Interviewer: The target is the gammaproteobacterial esterase TesA: MGDSLSAAYGIDVDQGWVAKLQQRITAAGHAYRVVNASISGETTGGALTRLENLLTQHTPAIVIIELGANDGLRGLALEHLRGNLAAIIETSRAHDAKVLLIPMRLPENYGQAFTQRFRAVYEDLAKEYALPASPFILQGFALNPRFIQEDGVHPKREAQALMLENIWPSLQPLL

The starting antibody Fv, with VH and VL each numbered sequentially, is: VH: EVQLVESGGGLVQPGGSLRLSCAASEFTISYKFFSWVRQAPGKGLEWVSVILHGDKTDYADSVKGRFTISRDSSKNTLYLQMNSLRAEDTAVYYCARIYRGYSLEYWGQGTLVTVSS VL: DIQMTQPPSPLFASVGDRVTITCRASQSIKNRLAWYQQKPGKAPKLLIYKASTLQSGVPSRFSGSGSETEFTLTISSLQPDDFATYYCQQGANGIATFGQGTKVEIK

Here is the predicted structure of the unmutated complex.
Amino acid sequence: MGDSLSAAYGIDVDQGWVAKLQQRITAAGHAYRVVNASISGETTGGALTRLENLLTQHTPAIVIIELGANDGLRGLALEHLRGNLAAIIETSRAHDAKVLLIPMRLPENYGQAFTQRFRAVYEDLAKEYALPASPFILQGFALNPRFIQEDGVHPKREAQALMLENIWPSLQPLL
Amino acid sequence: EVQLVESGGGLVQPGGSLRLSCAASEFTISYKFFSWVRQAPGKGLEWVSVILHGDKTDYADSVKGRFTISRDSSKNTLYLQMNSLRAEDTAVYYCARIYRGYSLEYWGQGTLVTVSS
Amino acid sequence: DIQMTQPPSPLFASVGDRVTITCRASQSIKNRLAWYQQKPGKAPKLLIYKASTLQSGVPSRFSGSGSETEFTLTISSLQPDDFATYYCQQGANGIATFGQGTKVEIK
Repeated sequence: MGDSLSAAYGIDVDQGWVAKLQQRITAAGHAYRVVNASISGETTGGALTRLENLLTQHTPAIVIIELGANDGLRGLALEHLRGNLAAIIETSRAHDAKVLLIPMRLPENYGQAFTQRFRAVYEDLAKEYALPASPFILQGFALNPRFIQEDGVHPKREAQALMLENIWPSLQPLL
Repeated sequence: EVQLVESGGGLVQPGGSLRLSCAASEFTISYKFFSWVRQAPGKGLEWVSVILHGDKTDYADSVKGRFTISRDSSKNTLYLQMNSLRAEDTAVYYCARIYRGYSLEYWGQGTLVTVSS
Repeated sequence: DIQMTQPPSPLFASVGDRVTITCRASQSIKNRLAWYQQKPGKAPKLLIYKASTLQSGVPSRFSGSGSETEFTLTISSLQPDDFATYYCQQGANGIATFGQGTKVEIK
């Protein structure tokens, strides 16, 4: 489950990192099918309202969460972000799914105190729930215009393989 | 070691009220899922109530409208407010943490509620 | 609503016996079934969740099998500590339903 970064905003969906994930899993000899339930602009609250139906419909073995940036960008209370992410984790595990939480980042111009508290939400949840360590999905190229679209926010087609490389080491032990 | 400890049980007359507490130690109750389960003397287990993410709660038909599950994260404590008690509510009441597969992974030791004239 | 049915109690057995306890759901619950052990005056203890997954710290002589509507708890070689009442439980969205329990008693 994710936002515009996983919904392949501004590129063909078959060129996105989630589509490349399916290819990587198949090439590694696993029989998993990847379901991309991401929505551009999605918040943790919006994702939580859809979660039960998606879990019932797809019965996933692993839920990958790439959410929370829109919560932060909209200035939603961090207590709600933390509560919604925790609820997604608890509900997913109640449905027998393993969970990978992808840490999200806000632009530094949102203020150091707020961006530090935002990062702490992910660190605290990963510790509390013993989740796999994962880097931020744009780690290493978030500020590089070679890999970022003209809006300064969304990754280009060329970034999609790098996004997968950031996530794959944390995902692979769960397969 | 994770522990759940129920308290607040006792003898009460029909139509009376009690509030049960479930104090958690070695983990926080925030965002986690919990149930109350009861067992009448010599009888089997009966689910009573659940609290899920946010404000979502649900109740067995036999207690709906009379019992209220809640939590206070600042006290790390779960509650069951029981009103309009009836003789058939006489039971040992357990709190339990819901986790993988909606199983009840951790149980408290229980607290006895006796509803009698 | 889903009903859970267990065989009548008691089930008499001797130490060393292979004991099987069945649980039947009134409709499919896939693999969302848990087994609990309860001794007199004690809280229930989780043995198995997800039909066949052994809870940490539970002896390997306990196993679970089945899916959909029919489930079995097996004790491969009954020990003195295993004389107790066993409950099956299904749960969806936090709403739980228990079987009536099956008491395993010494022959």

Where do they meet?

Designer: Mainly along the target's helix from G83 to H95, and at D96 in the following loop. VH R97 and VH K32 form salt bridges with the target's E90 and E128, while CDR-H3 hydrogen-bonds to the helix's end. All structures and binding changes here are computed predictions, unconfirmed by measurement.

Interviewer: VL K50 rests against the target's D96. What does K50L do?

Designer: It ranks worse, and the complex has no reliable placement. Leucine probably offers the carboxylate no polar partner.

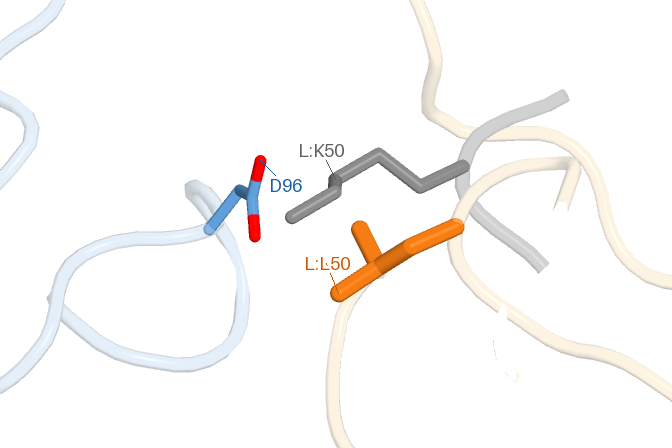
VL K50L beside D96, with the old side chain gray, the new one orange and target residues blue. Only one of the repeated predictions is pictured each time, with dashes for its possible hydrogen bonds; the discussion ignores those that don't recur across predictions.

Interviewer: What about VH Y31L/F33Y/G101Y/Y102I? On the target, Y31 contacts G83 and A86, and F33 contacts E90 and T91. G101 and Y102 hydrogen-bond to A94, and to D96 and H95 respectively.

Designer: This variant ranks lower, with an uncertain pose. Tyrosine may crowd glycine's spot, but the swaps can't be judged separately.

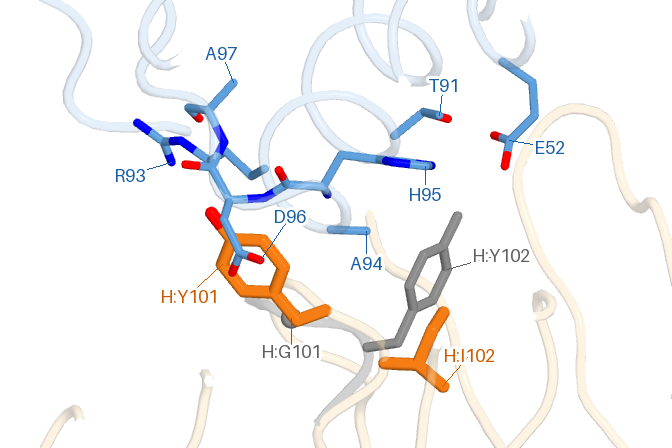
VH G101Y/Y102I overlaid on the earlier pose, near the target's A94, H95 and D96.

Interviewer: VH T28 only grazes the target's E128. How does T28P fare?

Designer: Worse, without a dependable pose. So slight a contact explains little; proline might distort CDR-H1.

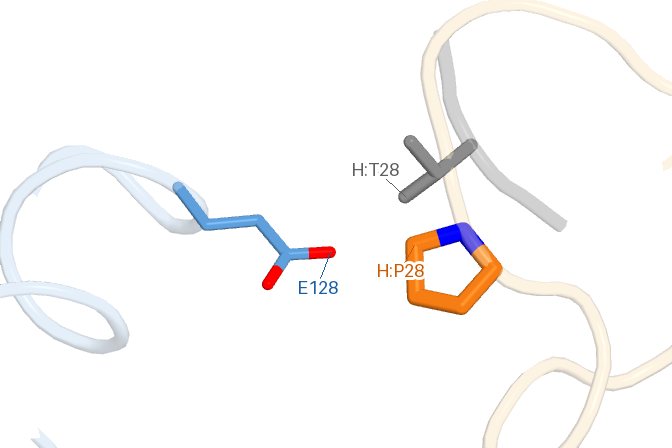
VH T28P near the target's E128.

Interviewer: And VL R32I, where arginine brushes the target's H95 and D96?

Designer: It ranks lower, and its placement is unclear. A positive charge near D96 may help even with little direct contact.

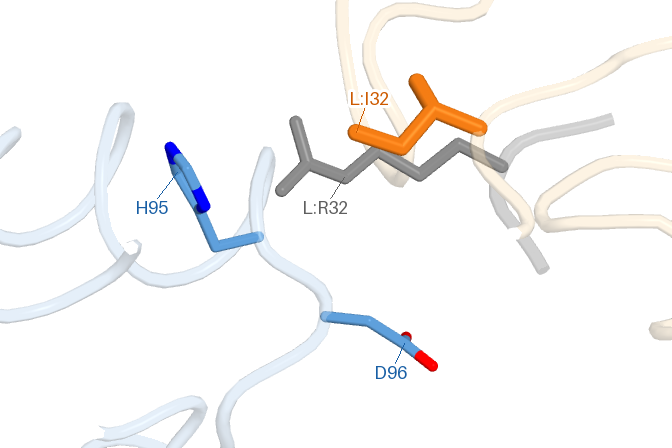
VL R32I with the target's H95 and D96.

Interviewer: Take VH F33L/R100F/G101R/Y102F. F33 meets the target's E90 and T91, R100 sits near the like-charged R93, and G101 and Y102 hold A94's backbone.

Designer: The combination ranks worse and yields no trustworthy pose. Arginine at 101 could be too large, though no swap is isolated.

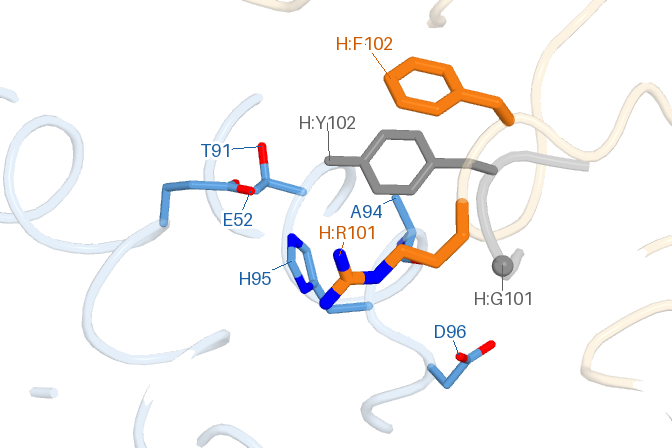
VH G101R/Y102F overlaid on the earlier pose, by the target's A94, H95 and D96.

Interviewer: What does VH R100E do, reversing the charge next to the target's R93?

Designer: It ranks lower, so the starting design remains the working design. No clear pose emerges. Glutamate might attract R93, but the acidic D96 is also nearby and could repel it.

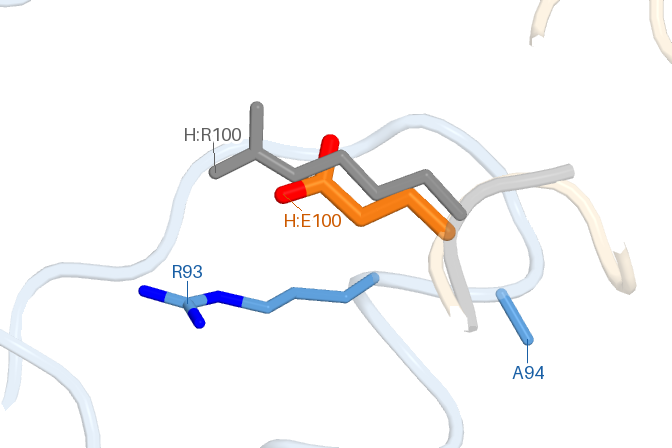
VH R100E beside the target's R93 and A94.

Interviewer: And VH R100W, replacing that same arginine beside the target's R93?

Designer: It ranks far better and becomes the working design. Tryptophan lies against the target's R93, D96, A97 and K98, although VH Y99 loses its contacts with R93. The likely gain is a broad, uncharged ring that removes the repulsion and covers the hydrocarbon portions of those residues.

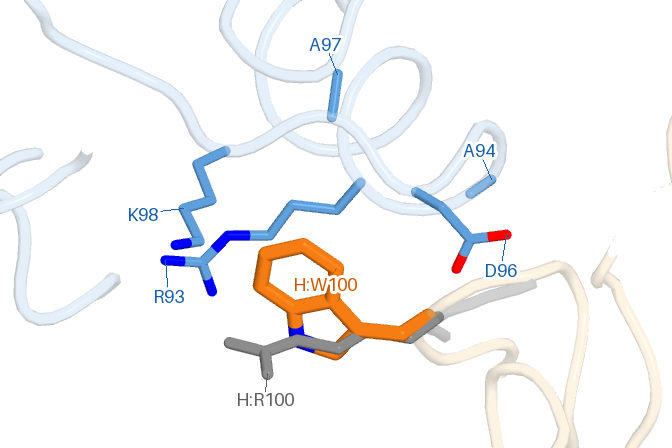
VH R100W among the target's R93, D96, A97 and K98.

Interviewer: The backbone of VH G101 now hydrogen-bonds to the target's R93, A94 and D96. What happens with G101D?

Designer: The variant ranks far worse than the working design, with no reliable pose. Aspartate would put negative charge near D96 and the carbonyl oxygens at the helix's end, which probably repel it.

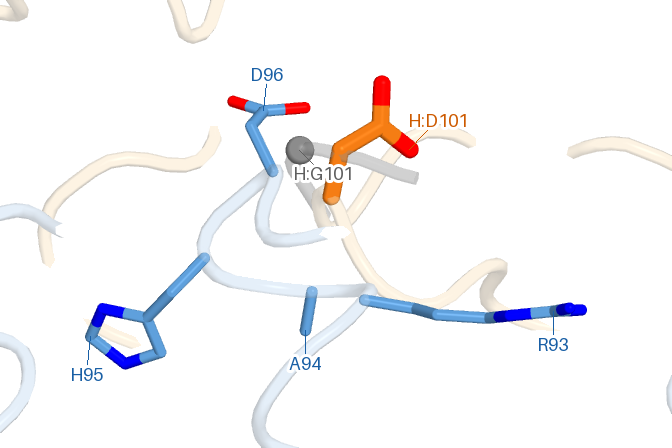
VH G101D overlaid on the earlier pose, with the target's R93, A94 and D96.

Interviewer: How about VH Y31D/R97D/G101A/Y102F? Y31 lies on the target's G83 and A86, R97 pairs with E90, and G101 and Y102 bond to the helix's end.

Designer: Far lower, and the pose is unresolved. Turning a salt bridge into facing acids is a plausible cause, but any of the swaps could contribute.

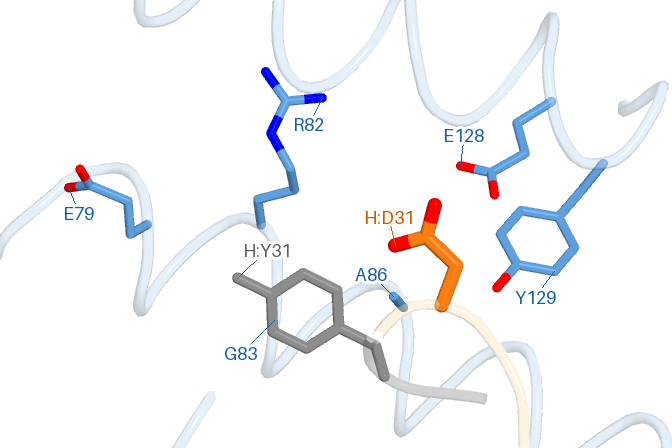
VH Y31D overlaid on the earlier pose, near the target's G83, A86 and E128.

Interviewer: Consider VH H53I/R97K/G101L/Y102S. H53 touches the target's L48 and A87, while the others hold E90 and the stretch from R93 to D96.

Designer: It ranks far worse, with no convincing placement. Lysine keeps the charge but may miss arginine's geometry, leucine may crowd the helix, and serine gives up a ring. Their shares are unknown.

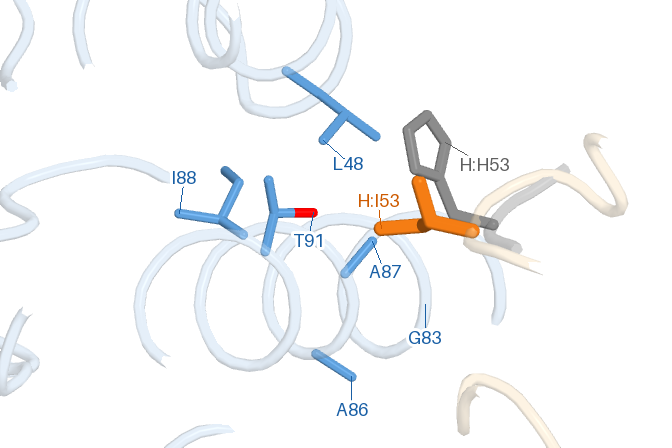
VH H53I overlaid on the earlier pose, by the target's L48, A87 and T91.

Interviewer: VH W100 covers the target's R93, D96, A97 and K98. What does W100D give?

Designer: A far lower ranking and an uncertain pose. Together with the glutamate variant, this suggests that the patch rewards broad coverage over negative charge, despite its basic residues.

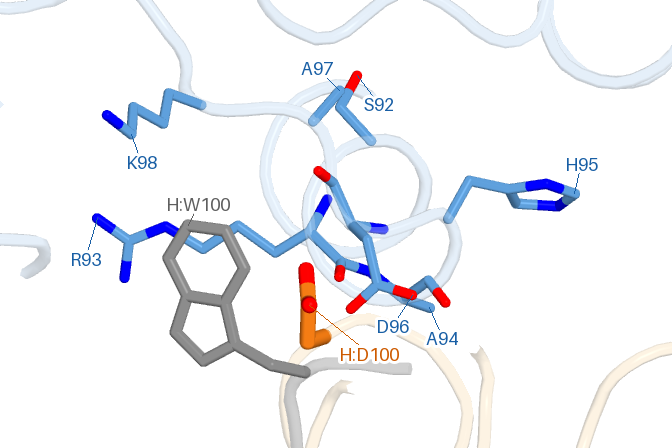
VH W100D overlaid on the earlier pose, among the target's R93, D96, A97 and K98.

Interviewer: And VH Y31F/R97F/G101D/Y102G? The old residues contact the target's G83 and A86, its E90, and the helix's end.

Designer: This ranks far worse, with no dependable pose. G101D does that much alone, so we learn little about the rest, even though the E90 salt bridge is no longer possible.

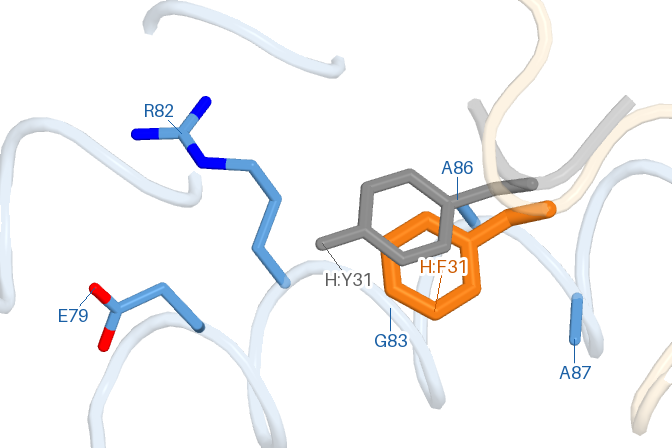
VH Y31F overlaid on the earlier pose, near the target's G83, A86 and A87.

Interviewer: What does VL K50S do, where lysine leans on the target's D96?

Designer: It ranks better and joins VH R100W in the working design. Serine hydrogen-bonds to D96. A short hydroxyl seems to meet the carboxylate better than flexible lysine does, and leucine has no such bond to offer.

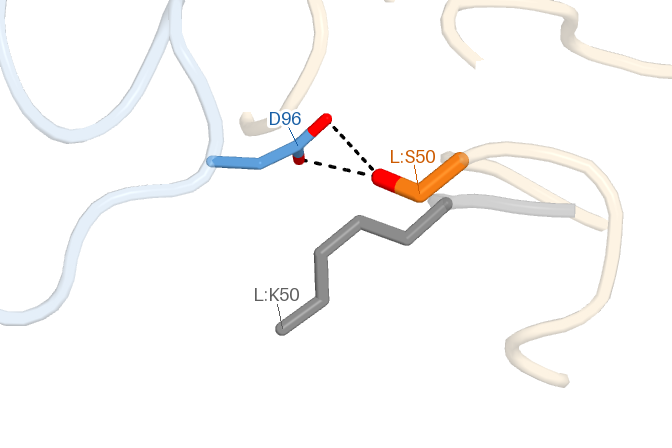
VL K50S beside the target's D96.

Interviewer: Take VH F33L/H53V/G54L/G101S. F33 now touches the target's E90, H53 meets L48 and A87, G54 has no consistent contact, and G101 bonds to R93, A94 and D96.

Designer: It ranks higher, and all these swaps carry forward. VH L33 still touches E90, V53 keeps A87, and L54 reaches the target's L48 and T49. VH S101 retains the backbone bonds to R93 and A94 while touching and hydrogen-bonding to D96.

Elsewhere in VH, Y31 trades the target's A86 for A87, Y99 regains R93, and Y102 no longer rests against H95. Leucine's new hydrophobic contact and serine's small polar side chain both plausibly help, but neither is tested alone.

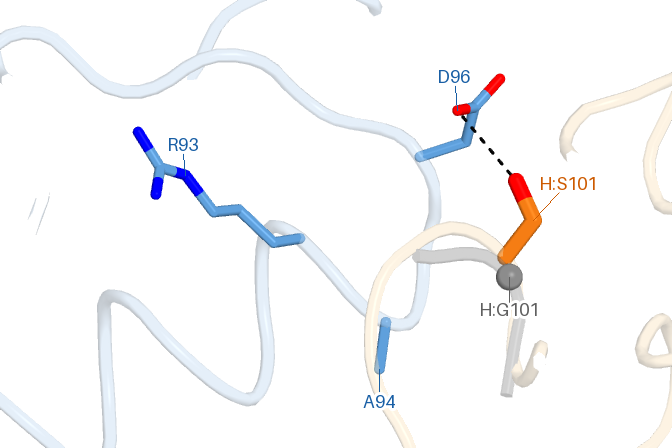
VH G101S with the target's R93, A94 and D96.

Interviewer: And VH S101D, given serine's bonds to the target's R93, A94 and D96?

Designer: It ranks far lower and has no clear pose. As when aspartate replaces glycine here, repulsion from D96 is the likely problem.

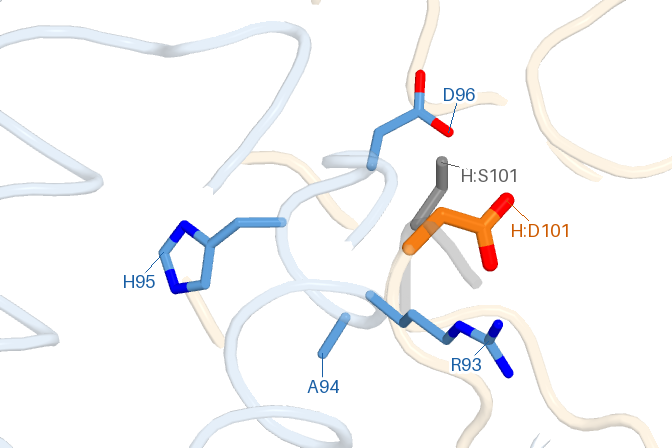
VH S101D overlaid on the earlier pose, beside the target's R93, A94 and D96.

Interviewer: Which design is best overall?

Designer: The one with VH F33L/H53V/G54L/R100W/G101S and VL K50S. It ranks far better than the start, and its interface is predicted with confidence. Its sequence is: VH: EVQLVESGGGLVQPGGSLRLSCAASEFTISYKLFSWVRQAPGKGLEWVSVILVLDKTDYADSVKGRFTISRDSSKNTLYLQMNSLRAEDTAVYYCARIYWSYSLEYWGQGTLVTVSS VL: DIQMTQPPSPLFASVGDRVTITCRASQSIKNRLAWYQQKPGKAPKLLIYSASTLQSGVPSRFSGSGSETEFTLTISSLQPDDFATYYCQQGANGIATFGQGTKVEIK

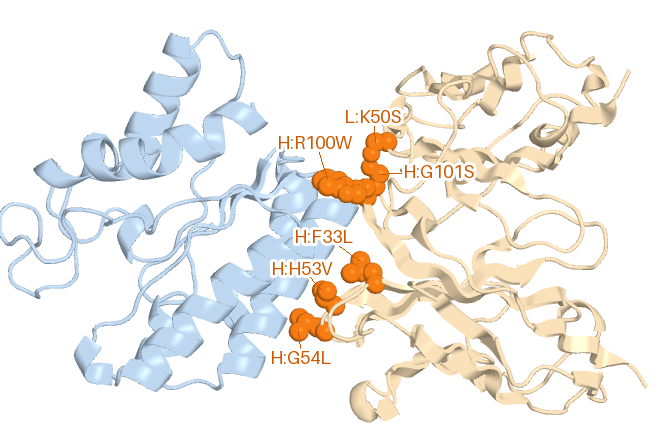
The final complex, with the target pale blue, the binder pale orange and side chains that differ from the start as orange spheres.

Interviewer: So what does this target want from a binder?

Designer: The predictions favor a broad aromatic at VH 100, over the target's R93, D96, A97 and K98. They also favor hydrogen-bond donors around D96, supplied by VL S50, VL N31 and VH S101, with VL R32 bonding to H95's backbone. VH 101 appears to need a small residue that preserves the backbone bonds to the helix's end, alongside VH Y102.

The best design keeps VH R97 and K32 paired with the target's E90 and E128, and VH Y31 and Y99 against the helix. Aliphatic residues at VH 33, 53 and 54 fit against E90, A87 and L48, though their support comes only as a group.

The predictions argue against acids at VH 100 or 101, leucine at VL 50, isoleucine at VL 32 and proline at VH 28.